# Sixteen residues of surface, one small binder: reading an interface on a CinA C-terminal domain

We begin with two chains. The target is a CinA C-terminal domain-containing protein from Rickettsiales.

Target sequence: MLDSQLIAIVEKIKTAAQKGVTISAAESCTGGMLAAYLTAISGSSKYFHGGIVSYSNSAKINLLSVNVGTLEKFGAVSEETAREMATGARKVLASDLAISITGIAGDTGGTRDKPIGMVCFAIANNEGVQSYTHHFTGDRTEVRQQACKIALELLLAKMTRI

The binder is a minibinder of 68 residues, most of whose contacts come from loops.

Starting binder sequence: MSLIEKLKKAGLSNAEALATIAFAFDKGIIKPGKMNDVEVEKLPVLSPEEIEKYKGKVNIILPDEDDQ

Predicted starting complex, target first:
């Protein structure tokens, strides 16, 4: 079930997008949840060009043009990979803005230097790409939900700057 | 334009466009990381049976076509 707090953010994104700004998404650990939020309200085709769910390294390479070297050097959960995912989604889906999410939602898959709850984000536009790392607490569902919230907030913030 | 936008402009539904892309990856017509390099005219026209076979085979989520 979709959280009403996050739907409220999507409503604000729709309003901000009335200027003609379009968005796309690239997801890994959130598994399509972000796209579900972005498509949950009517009129989403006006601002949302689509989402790519890249669970595997091969999907990141095939669909998003993530470099094999980046995955080998920094791993799938890294700001470096998130930046290439966002840049790739923006290009493939031909949107003005793209957001990416890659992380370790749990309940397995963490390491000492990349613990469960570590999630990397990137947002790409015509000026370049910015990336961020967040460390969330909670179970798998809570981590994924928090990641969606941060991604929506990053999108909205980027769309409302003057 | 993205390949998806070109296919939709050519009259394909979301489902038909995604099935065509999935088919093209499976047959080697689209190379890894080169989705937007393919000319729409080089892509096959899928039968209803082929569309059904390839639906859901590419992990791309599109907004509803009739969301007004």
């Amino acid at each position: 079930m979709l959280d009403s707090q996050l739907i409220a953010i999507v409503e604000k994104i729709k309003t901000a997008a009335q200027k003609g700004v379009t968005i796309s998404a690239a997801e890994s650990c959130t598994g399509g949840m972000l796209a579900a939020y972005l498509t949950a309200i009517s009129g989403s085709s006006k601002y949302f060009h689509g989402g790519i769910v890249s669970y595997s390294n091969s999907a990141k390479i095939n669909l998003l043009s993530v470099n094999v070297g980046t995955l080998e050097k920094f791993g799938a959960v890294s700001e470096e990979t998130a930046r290439e995912m966002a840049t790739g989604a923006r290009k493939v889906l031909a949107s003005d803005l793209a957001i990416s999410i890659t992380g370790i939602a749990g309940d397995t898959g963490g390491t000492r230097d990349k613990p469960i709850g570590m999630v990397c984000f990137a947002i790409a536009n015509n000026e370049g790409v910015q990336s961020y790392t967040h460390h969330f607490t909670g179970d798998r569902t809570e981590v994924r939900q928090q990641a969606c919230k941060i991604a929506l907030e990053l999108l909205l913030a980027k769309m409302t700057r003057i | 334009m993205s390949l998806i936008e070109k296919l939709k402009k050519a009259g394909l539904s979301n489902a038909e466009a995604l099935a065509t892309i999935a088919f093209a990856f499976d047959k080697g017509i689209i190379k890894p990381g080169k989705m937007n390099d393919v000319e729409v005219e080089k892509l096959p026209v899928l039968s209803p049976e082929e569309i059904e076979k390839y639906k859901g085979k590419v992990n791309i989520i599109l907004p509803d076509e009739d969301d007004q």

Every structure and every outcome in this talk was computed, and no experiment has checked any of them.

## The site

Picture the target surface as three neighboring patches. The first runs through target residues Asn62, Leu63 and Ser65. Binder Phe25, on the second helix, and Val58 lay against Leu63, Pro32 sat on Asn62, and the backbone of Gly33 hydrogen-bonded to the backbone of Asn62 and to Ser65.

The second patch is target Lys91, Val92 and Leu93. Binder Ser2 rested on Leu93 and Met35 on Val92, while the Asn36 side chain hydrogen-bonded to the backbone of Lys91 and Val92.

The third combines a strand edge with a nearby turn. Binder Asn59 and Ile61 made backbone-to-backbone hydrogen bonds with target Val53 and Gly51. Ile61 also filled space beside Ala35 and Val53, Pro63 sat against Ser44, Ser45 and Phe48, and Asp67 hydrogen-bonded to Ser44.

Each mutant below was made from the working design, meaning the best one so far. At each heading, try to guess the outcome before reading on.

## Glu5→Gln + Gly33→Ser

This mutant was a far poorer predicted binder, so the starting design remained the working design. Glu5, on the first helix, had only grazed target His49 and Ala94. Gly33 held Asn62 and Ser65 through its backbone. The mutant gave no reliable placement, so its new contacts can't be read. Perhaps the added serine side chain crowded a tight spot, but the pair doesn't separate the two changes.

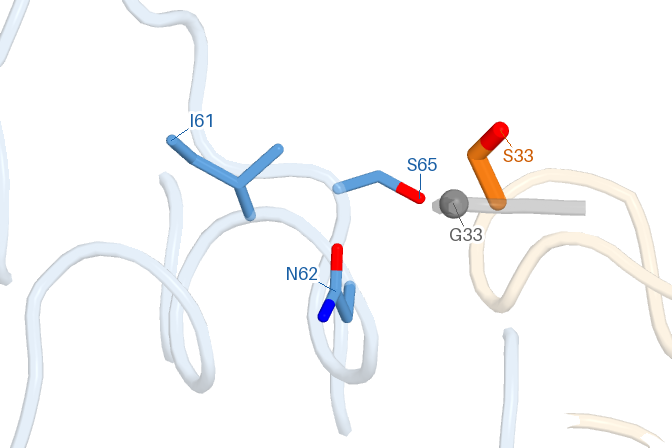
Close-up of Gly33→Ser, laid onto the earlier design's pose, with the old side chain in gray, the new one in orange and target residues Ile61, Asn62 and Ser65 in blue. Throughout, dashed lines are the polar contacts of just the one model drawn; only those that persist from model to model count as bonds in the text.

## Glu5→Asp + Pro63→Glu

The complex was predicted to be strongly destabilized, and neither change was kept. Pro63 had sat in a loop against target Ser44, Ser45 and Phe48. With glutamate there, the model no longer settled on a trustworthy pose. A likely reason is that a charged side chain suits the aromatic face of Phe48 poorly, though shortening Glu5 may have contributed.

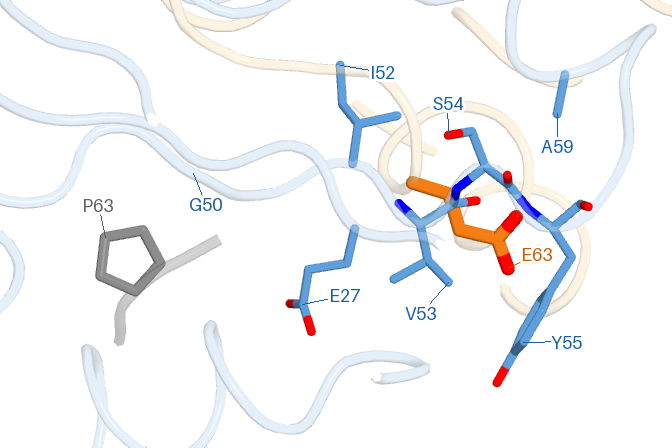
Close-up of Pro63→Glu, laid onto the earlier design's pose, with target residues including Gly50, Ile52, Val53 and Tyr55.

## Ser2→Lys + Ile60→Tyr

Again the mutant was a far poorer predicted binder, and the working design stood. Small Ser2 had rested on target Leu93, and Ile60 had lightly touched Gly51 and Ile52. Both replacements are much larger, and lysine also brings a charge to greasy Leu93. Either could plausibly have upset the fit, but without a dependable pose we can't say which did.

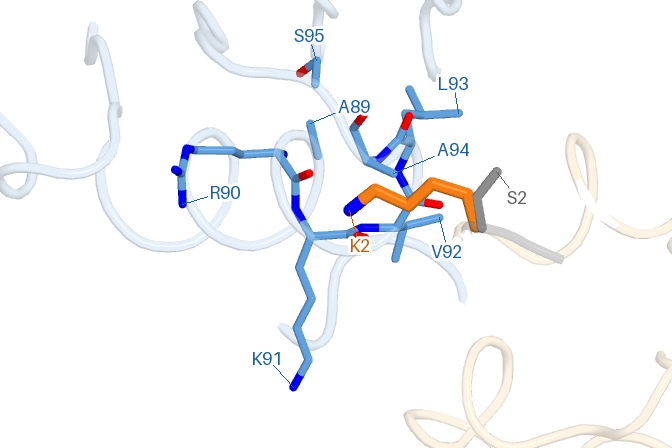
Close-up of Ser2→Lys, laid onto the earlier design's pose, with target residues including Lys91, Val92, Leu93 and Ala94.

## Glu5→Gln + Asp64→Pro

This mutant was a better predicted binder, and both changes went into the working design. Gln5 kept the same faint touch on target His49 and Ala94. Position 64 changed more: Asp64 had only brushed Ser45, whereas Pro64 rested on Thr39. The new contact may have helped, since proline offers a compact nonpolar surface without a charge. Gln5 was now part of a successful pair, so it seems less likely to have caused the earlier failure beside Gly33→Ser.

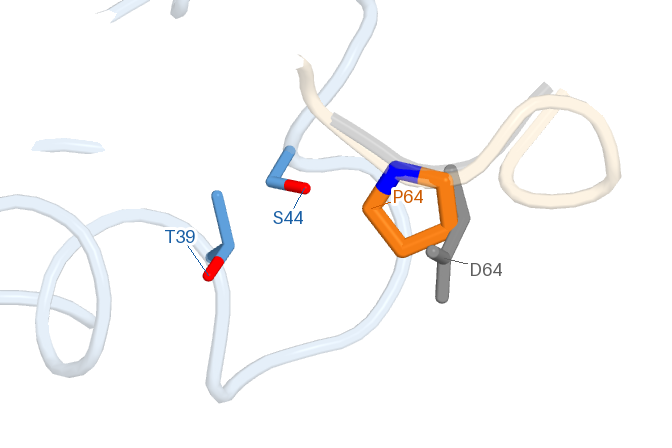
Close-up of Asp64→Pro, with target residues Thr39 and Ser44.

## Phe25→Leu + Asn59→Lys

A far poorer predicted binder resulted, and both changes were dropped. Phe25 had covered target Leu63, while Asn59 lay along Val53 and shared a backbone hydrogen bond with it. No confident arrangement survived. Lysine's long, charged side chain was probably a bad match for Val53, but the loss of the aromatic ring at position 25 can't be excluded.

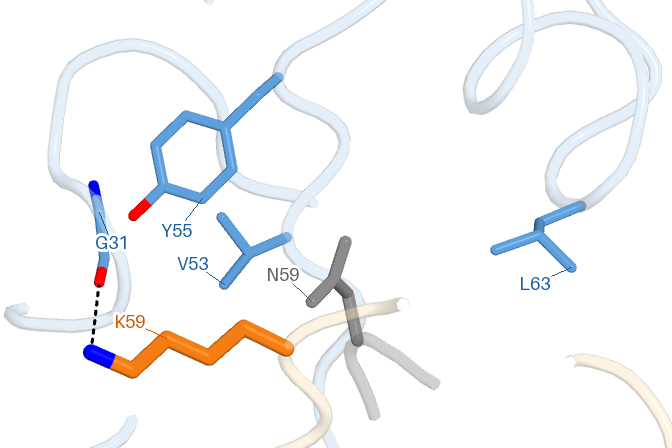
Close-up of Asn59→Lys, with target residues Gly31, Val53, Tyr55 and Leu63.

## Met35→Phe + Asp67→Glu

Here the complex was predicted to be destabilized, plainly but not drastically, and the working design was unchanged. Phe35 still sat on target Val92. Glu67 still reached the Ser42 to Ser45 turn, but its side chain no longer hydrogen-bonded to the backbone of Gly43. Away from both changes, Gly33 lost its backbone hydrogen bond with Asn62. The bulkier residues may have shifted the binder slightly, though the pair leaves the cause open.

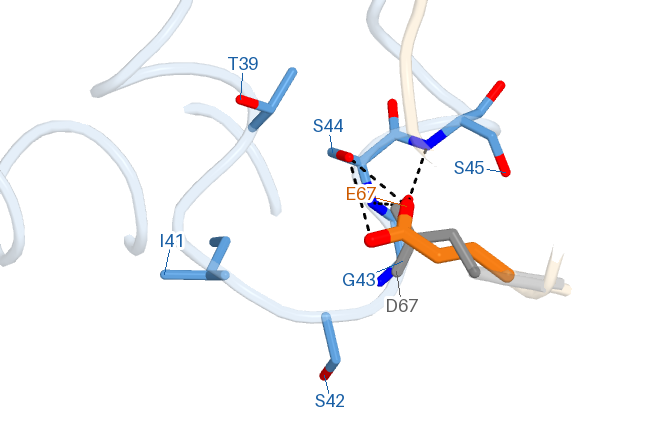
Close-up of Asp67→Glu, with target residues including Ser42, Gly43, Ser44 and Ser45.

## Asn59→Gln + Ile61→Tyr

This, too, was a poorer predicted binder, and neither change was adopted. Gln59 preserved both the backbone hydrogen bond and the contact with target Val53. Tyr61 kept its backbone hydrogen bond with Gly51 and its contact with Val53, but lost Ala35. The bulky ring was probably less well suited than isoleucine to the space beside that small alanine.

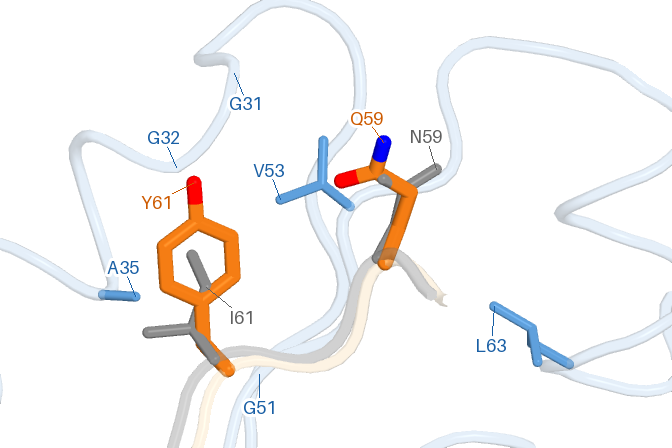
Close-up of Ile61→Tyr and Asn59→Gln, with target residues including Ala35, Gly51, Val53 and Leu63.

## Asn59→Ala + Ile61→Phe

The same two positions, with different replacements, were predicted to destabilize the complex severely. The working design held. This time no credible pose emerged, so we can't trace which contacts with target Val53, Gly51 and Ala35 went first. Phenylalanine again put a large ring where isoleucine had fitted, while alanine removed asparagine's polar group. Either loss of match could have mattered.

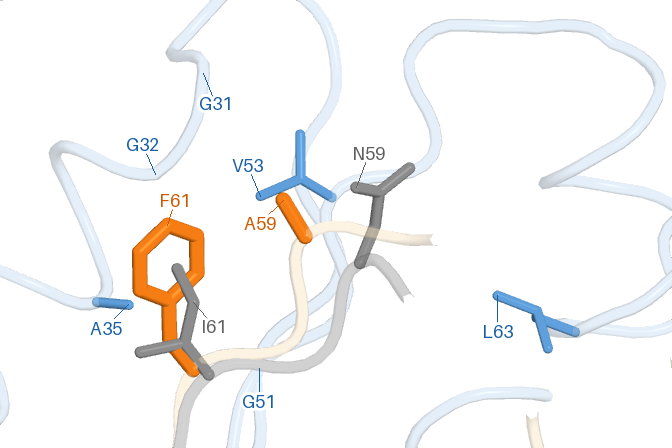
Close-up of Ile61→Phe and Asn59→Ala, with target residues including Ala35, Gly51, Val53 and Leu63.

## Asn59→Lys + Pro63→Ala

This was a far poorer predicted binder, and the working design was retained. Lysine at 59 had now failed beside two different partners, which strengthens the case against it without proving it. Pro63 had been resting on target Ser45 and Phe48, and alanine offers less surface to cover them. With the pose uncertain, the share of each change is unknown.

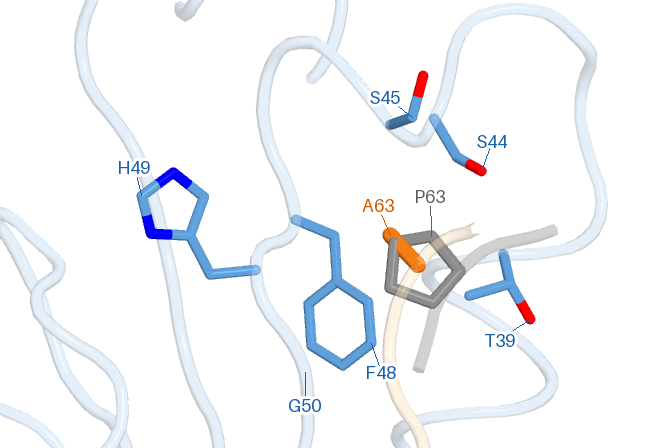
Close-up of Pro63→Ala, with target residues including Ser44, Ser45, Phe48 and His49.

## Met35→Val + Pro64→Leu

The prediction was for a strongly destabilized complex, so neither change was kept. Met35 had reached target Val92, and Pro64 had touched Thr39. Both new side chains are nonpolar, so greasiness alone was evidently not enough. Valine is shorter than methionine and may have covered Val92 less well. The placement was too uncertain to test that idea.

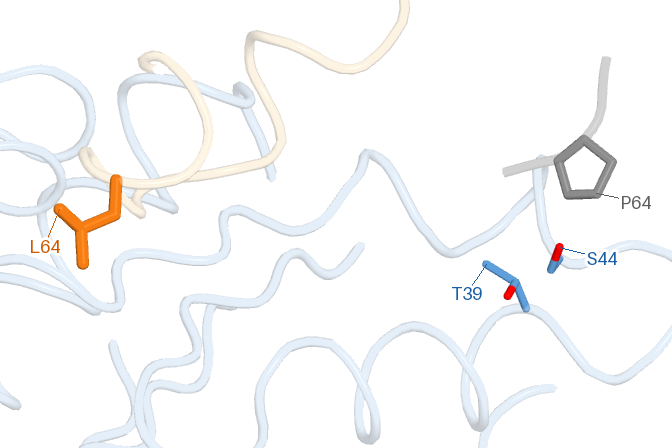
Close-up of Pro64→Leu, laid onto the earlier design's pose, with target residues Thr39 and Ser44.

## Ile60→Thr + Asp67→Glu

Another far poorer predicted binder, and another return to the working design. Ile60 made only slight contact with target Gly51 and Ile52, yet the mutant had no dependable pose. Glu67 had kept its place in an earlier mutant, so suspicion leans toward the more polar Thr60. That comparison involved a different partner, so it is a hint only.

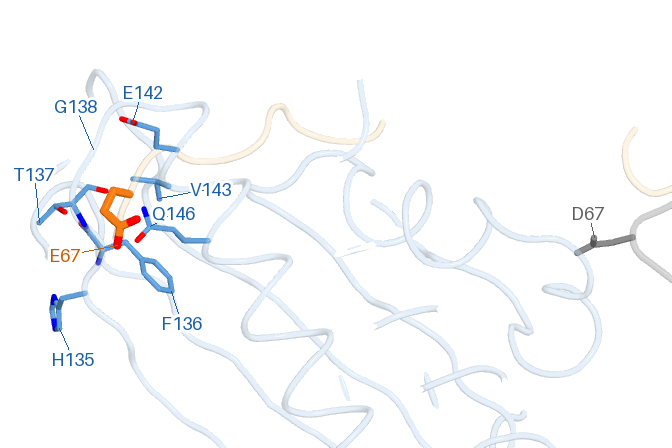
Close-up of Asp67→Glu, laid onto the earlier design's pose, with target residues including His135, Phe136, Glu142 and Gln146.

## Ser2→Ile + Asn59→Trp

The complex was predicted to be greatly destabilized, and both changes were discarded. Isoleucine is nonpolar, as is target Leu93 beneath position 2, so polarity offers no easy explanation there. Tryptophan is far larger than the asparagine that had sat beside Val53, and its bulk is a reasonable suspect. No firm pose was available to confirm it.

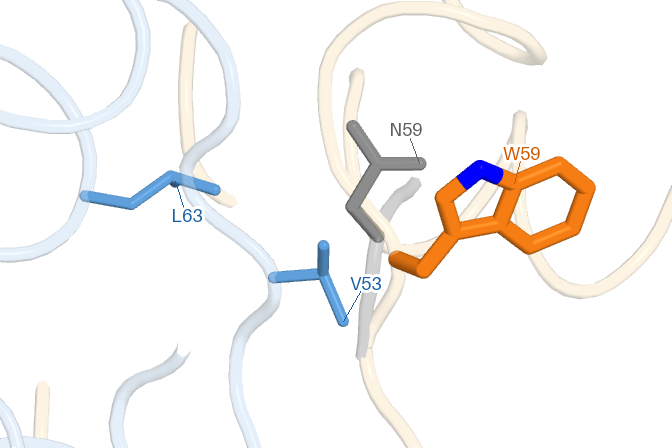
Close-up of Asn59→Trp, with target residues Val53 and Leu63.

## Phe25→Gln + Asp67→Tyr

This mutant was a far poorer predicted binder and left the working design as it was. Phe25 had covered target Leu63, where glutamine is a polar substitute for a greasy ring. Asp67 had hydrogen-bonded to Ser44 and to the backbone of Gly43, Ser44 and Ser45, and tyrosine gives up its negative charge. Both swaps looked costly, and the lack of a clear pose keeps them tangled.

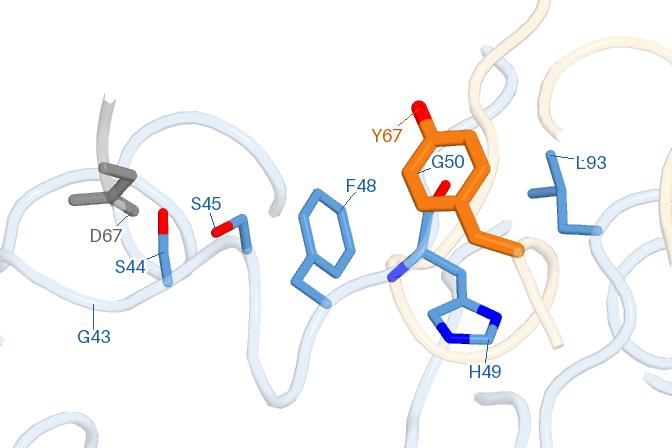
Close-up of Asp67→Tyr, laid onto the earlier design's pose, with target residues including Gly43, Ser44, Ser45 and Phe48.

## Ile4→Val + Pro63→Asp

Predicted binding fell sharply here, and the working design stayed put. Ile4, on the first helix, had only skimmed target Leu93, and valine is a modest trim. Aspartate was the bolder change, placing a charge where Pro63 had met Ser45 and Phe48. It is the likelier culprit, but no stable placement was found to settle the matter.

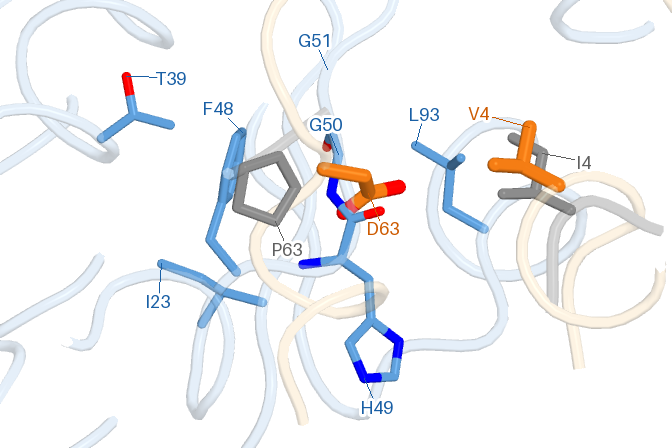
Close-up of Pro63→Asp and Ile4→Val, laid onto the earlier design's pose, with target residues including Thr39, Phe48, His49 and Leu93.

## Lys6→Arg + Val45→Pro

The complex was predicted to be stabilized, and both changes joined the working design. Neither position, one on the first helix and one in a loop, had a steady target contact before or after. The visible gain was elsewhere: Phe25 now touched target Asn62 as well as Leu63. Proline may have stiffened its loop, but the contacts don't explain how either change helped.

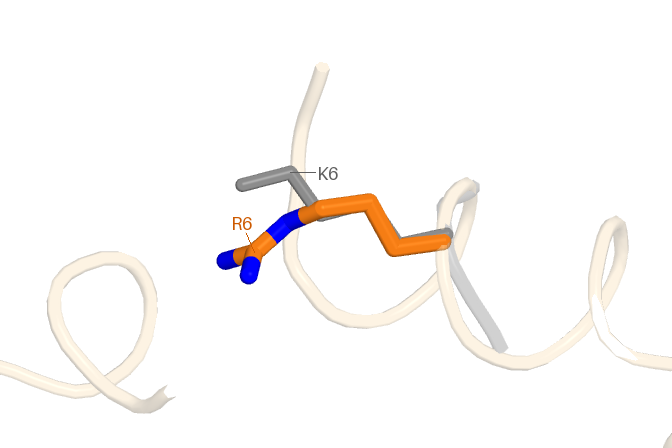
Close-up of Lys6→Arg, where no target residue is close enough to be drawn.

## Gln5→Glu + Pro64→Asp

Restoring the two original residues gave a poorer predicted binder, so Gln5 and Pro64 stayed. Asp64 lost target Thr39 and only brushed Ser45, while Glu5 no longer grazed Leu93. This mirrors the earlier gain from the same pair, now in a changed background. The lost Thr39 contact is a plausible reason, but the two positions were never separated.

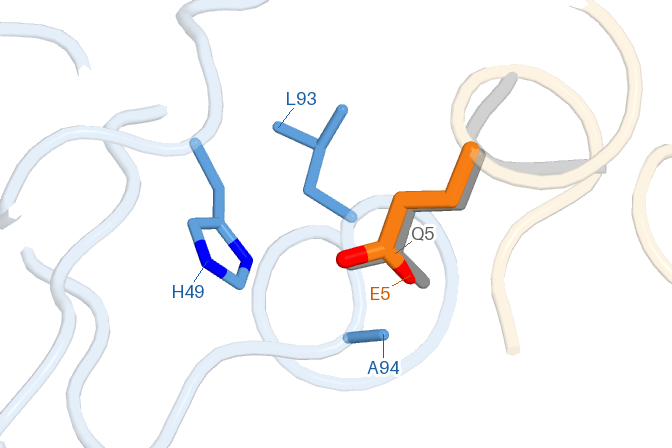
Close-up of Gln5→Glu, with target residues His49, Leu93 and Ala94.

## The final design

The best design overall was the working design with Glu5→Gln, Asp64→Pro, Lys6→Arg and Val45→Pro. It was a far better predicted binder than the start, with a confidently modelled interface.

Final binder sequence: MSLIQRLKKAGLSNAEALATIAFAFDKGIIKPGKMNDVEVEKLPPLSPEEIEKYKGKVNIILPPEDDQ

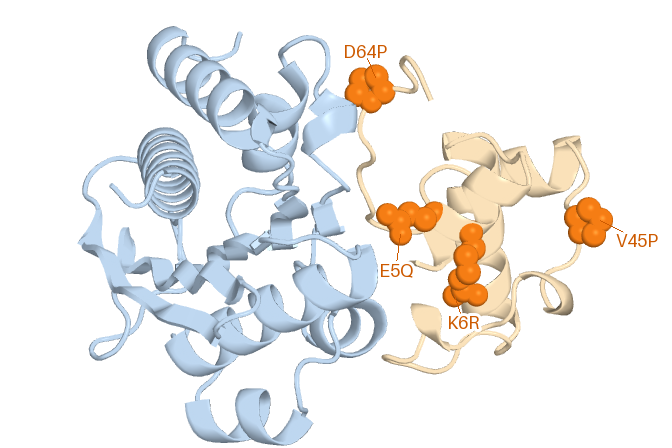
The whole final complex, with the target in pale blue, the binder in pale orange and the side chains that differ from the start as orange spheres.

## What this target wants from a binder

On the strand edge, the predictions favor Asn59 and Ile61. Every replacement tried at 59 came with a loss, the mildest being glutamine, which is also polar. At 61, tyrosine and phenylalanine both accompanied losses, so a compact nonpolar side chain beside target Ala35 and Val53 looks safer than a ring.

Around target Ser45, Phe48 and Thr39, they favor proline at 63 and 64. Avoid acidic residues at 63; alanine there fared badly too. At 64, proline came out ahead of aspartate twice, always together with a change at 5.

Near target Asn62 and Leu63, keep an aromatic ring at 25 and glycine at 33, whose backbone does the bonding. Near Val92 and Leu93, keep methionine at 35 and small Ser2. Asn36 was never varied, but its side-chain hydrogen bonds to the target backbone are worth preserving.

Two positions call for more caution. Ile60 touched little, yet both mutants that changed it did badly. Asp67 never improved when replaced, although it makes no steady contact in the final model.

Most of these lessons come from paired changes, so single changes would be the natural next test. Lys6→Arg and Val45→Pro add a last reminder: residues that never touch the target may still matter to the prediction.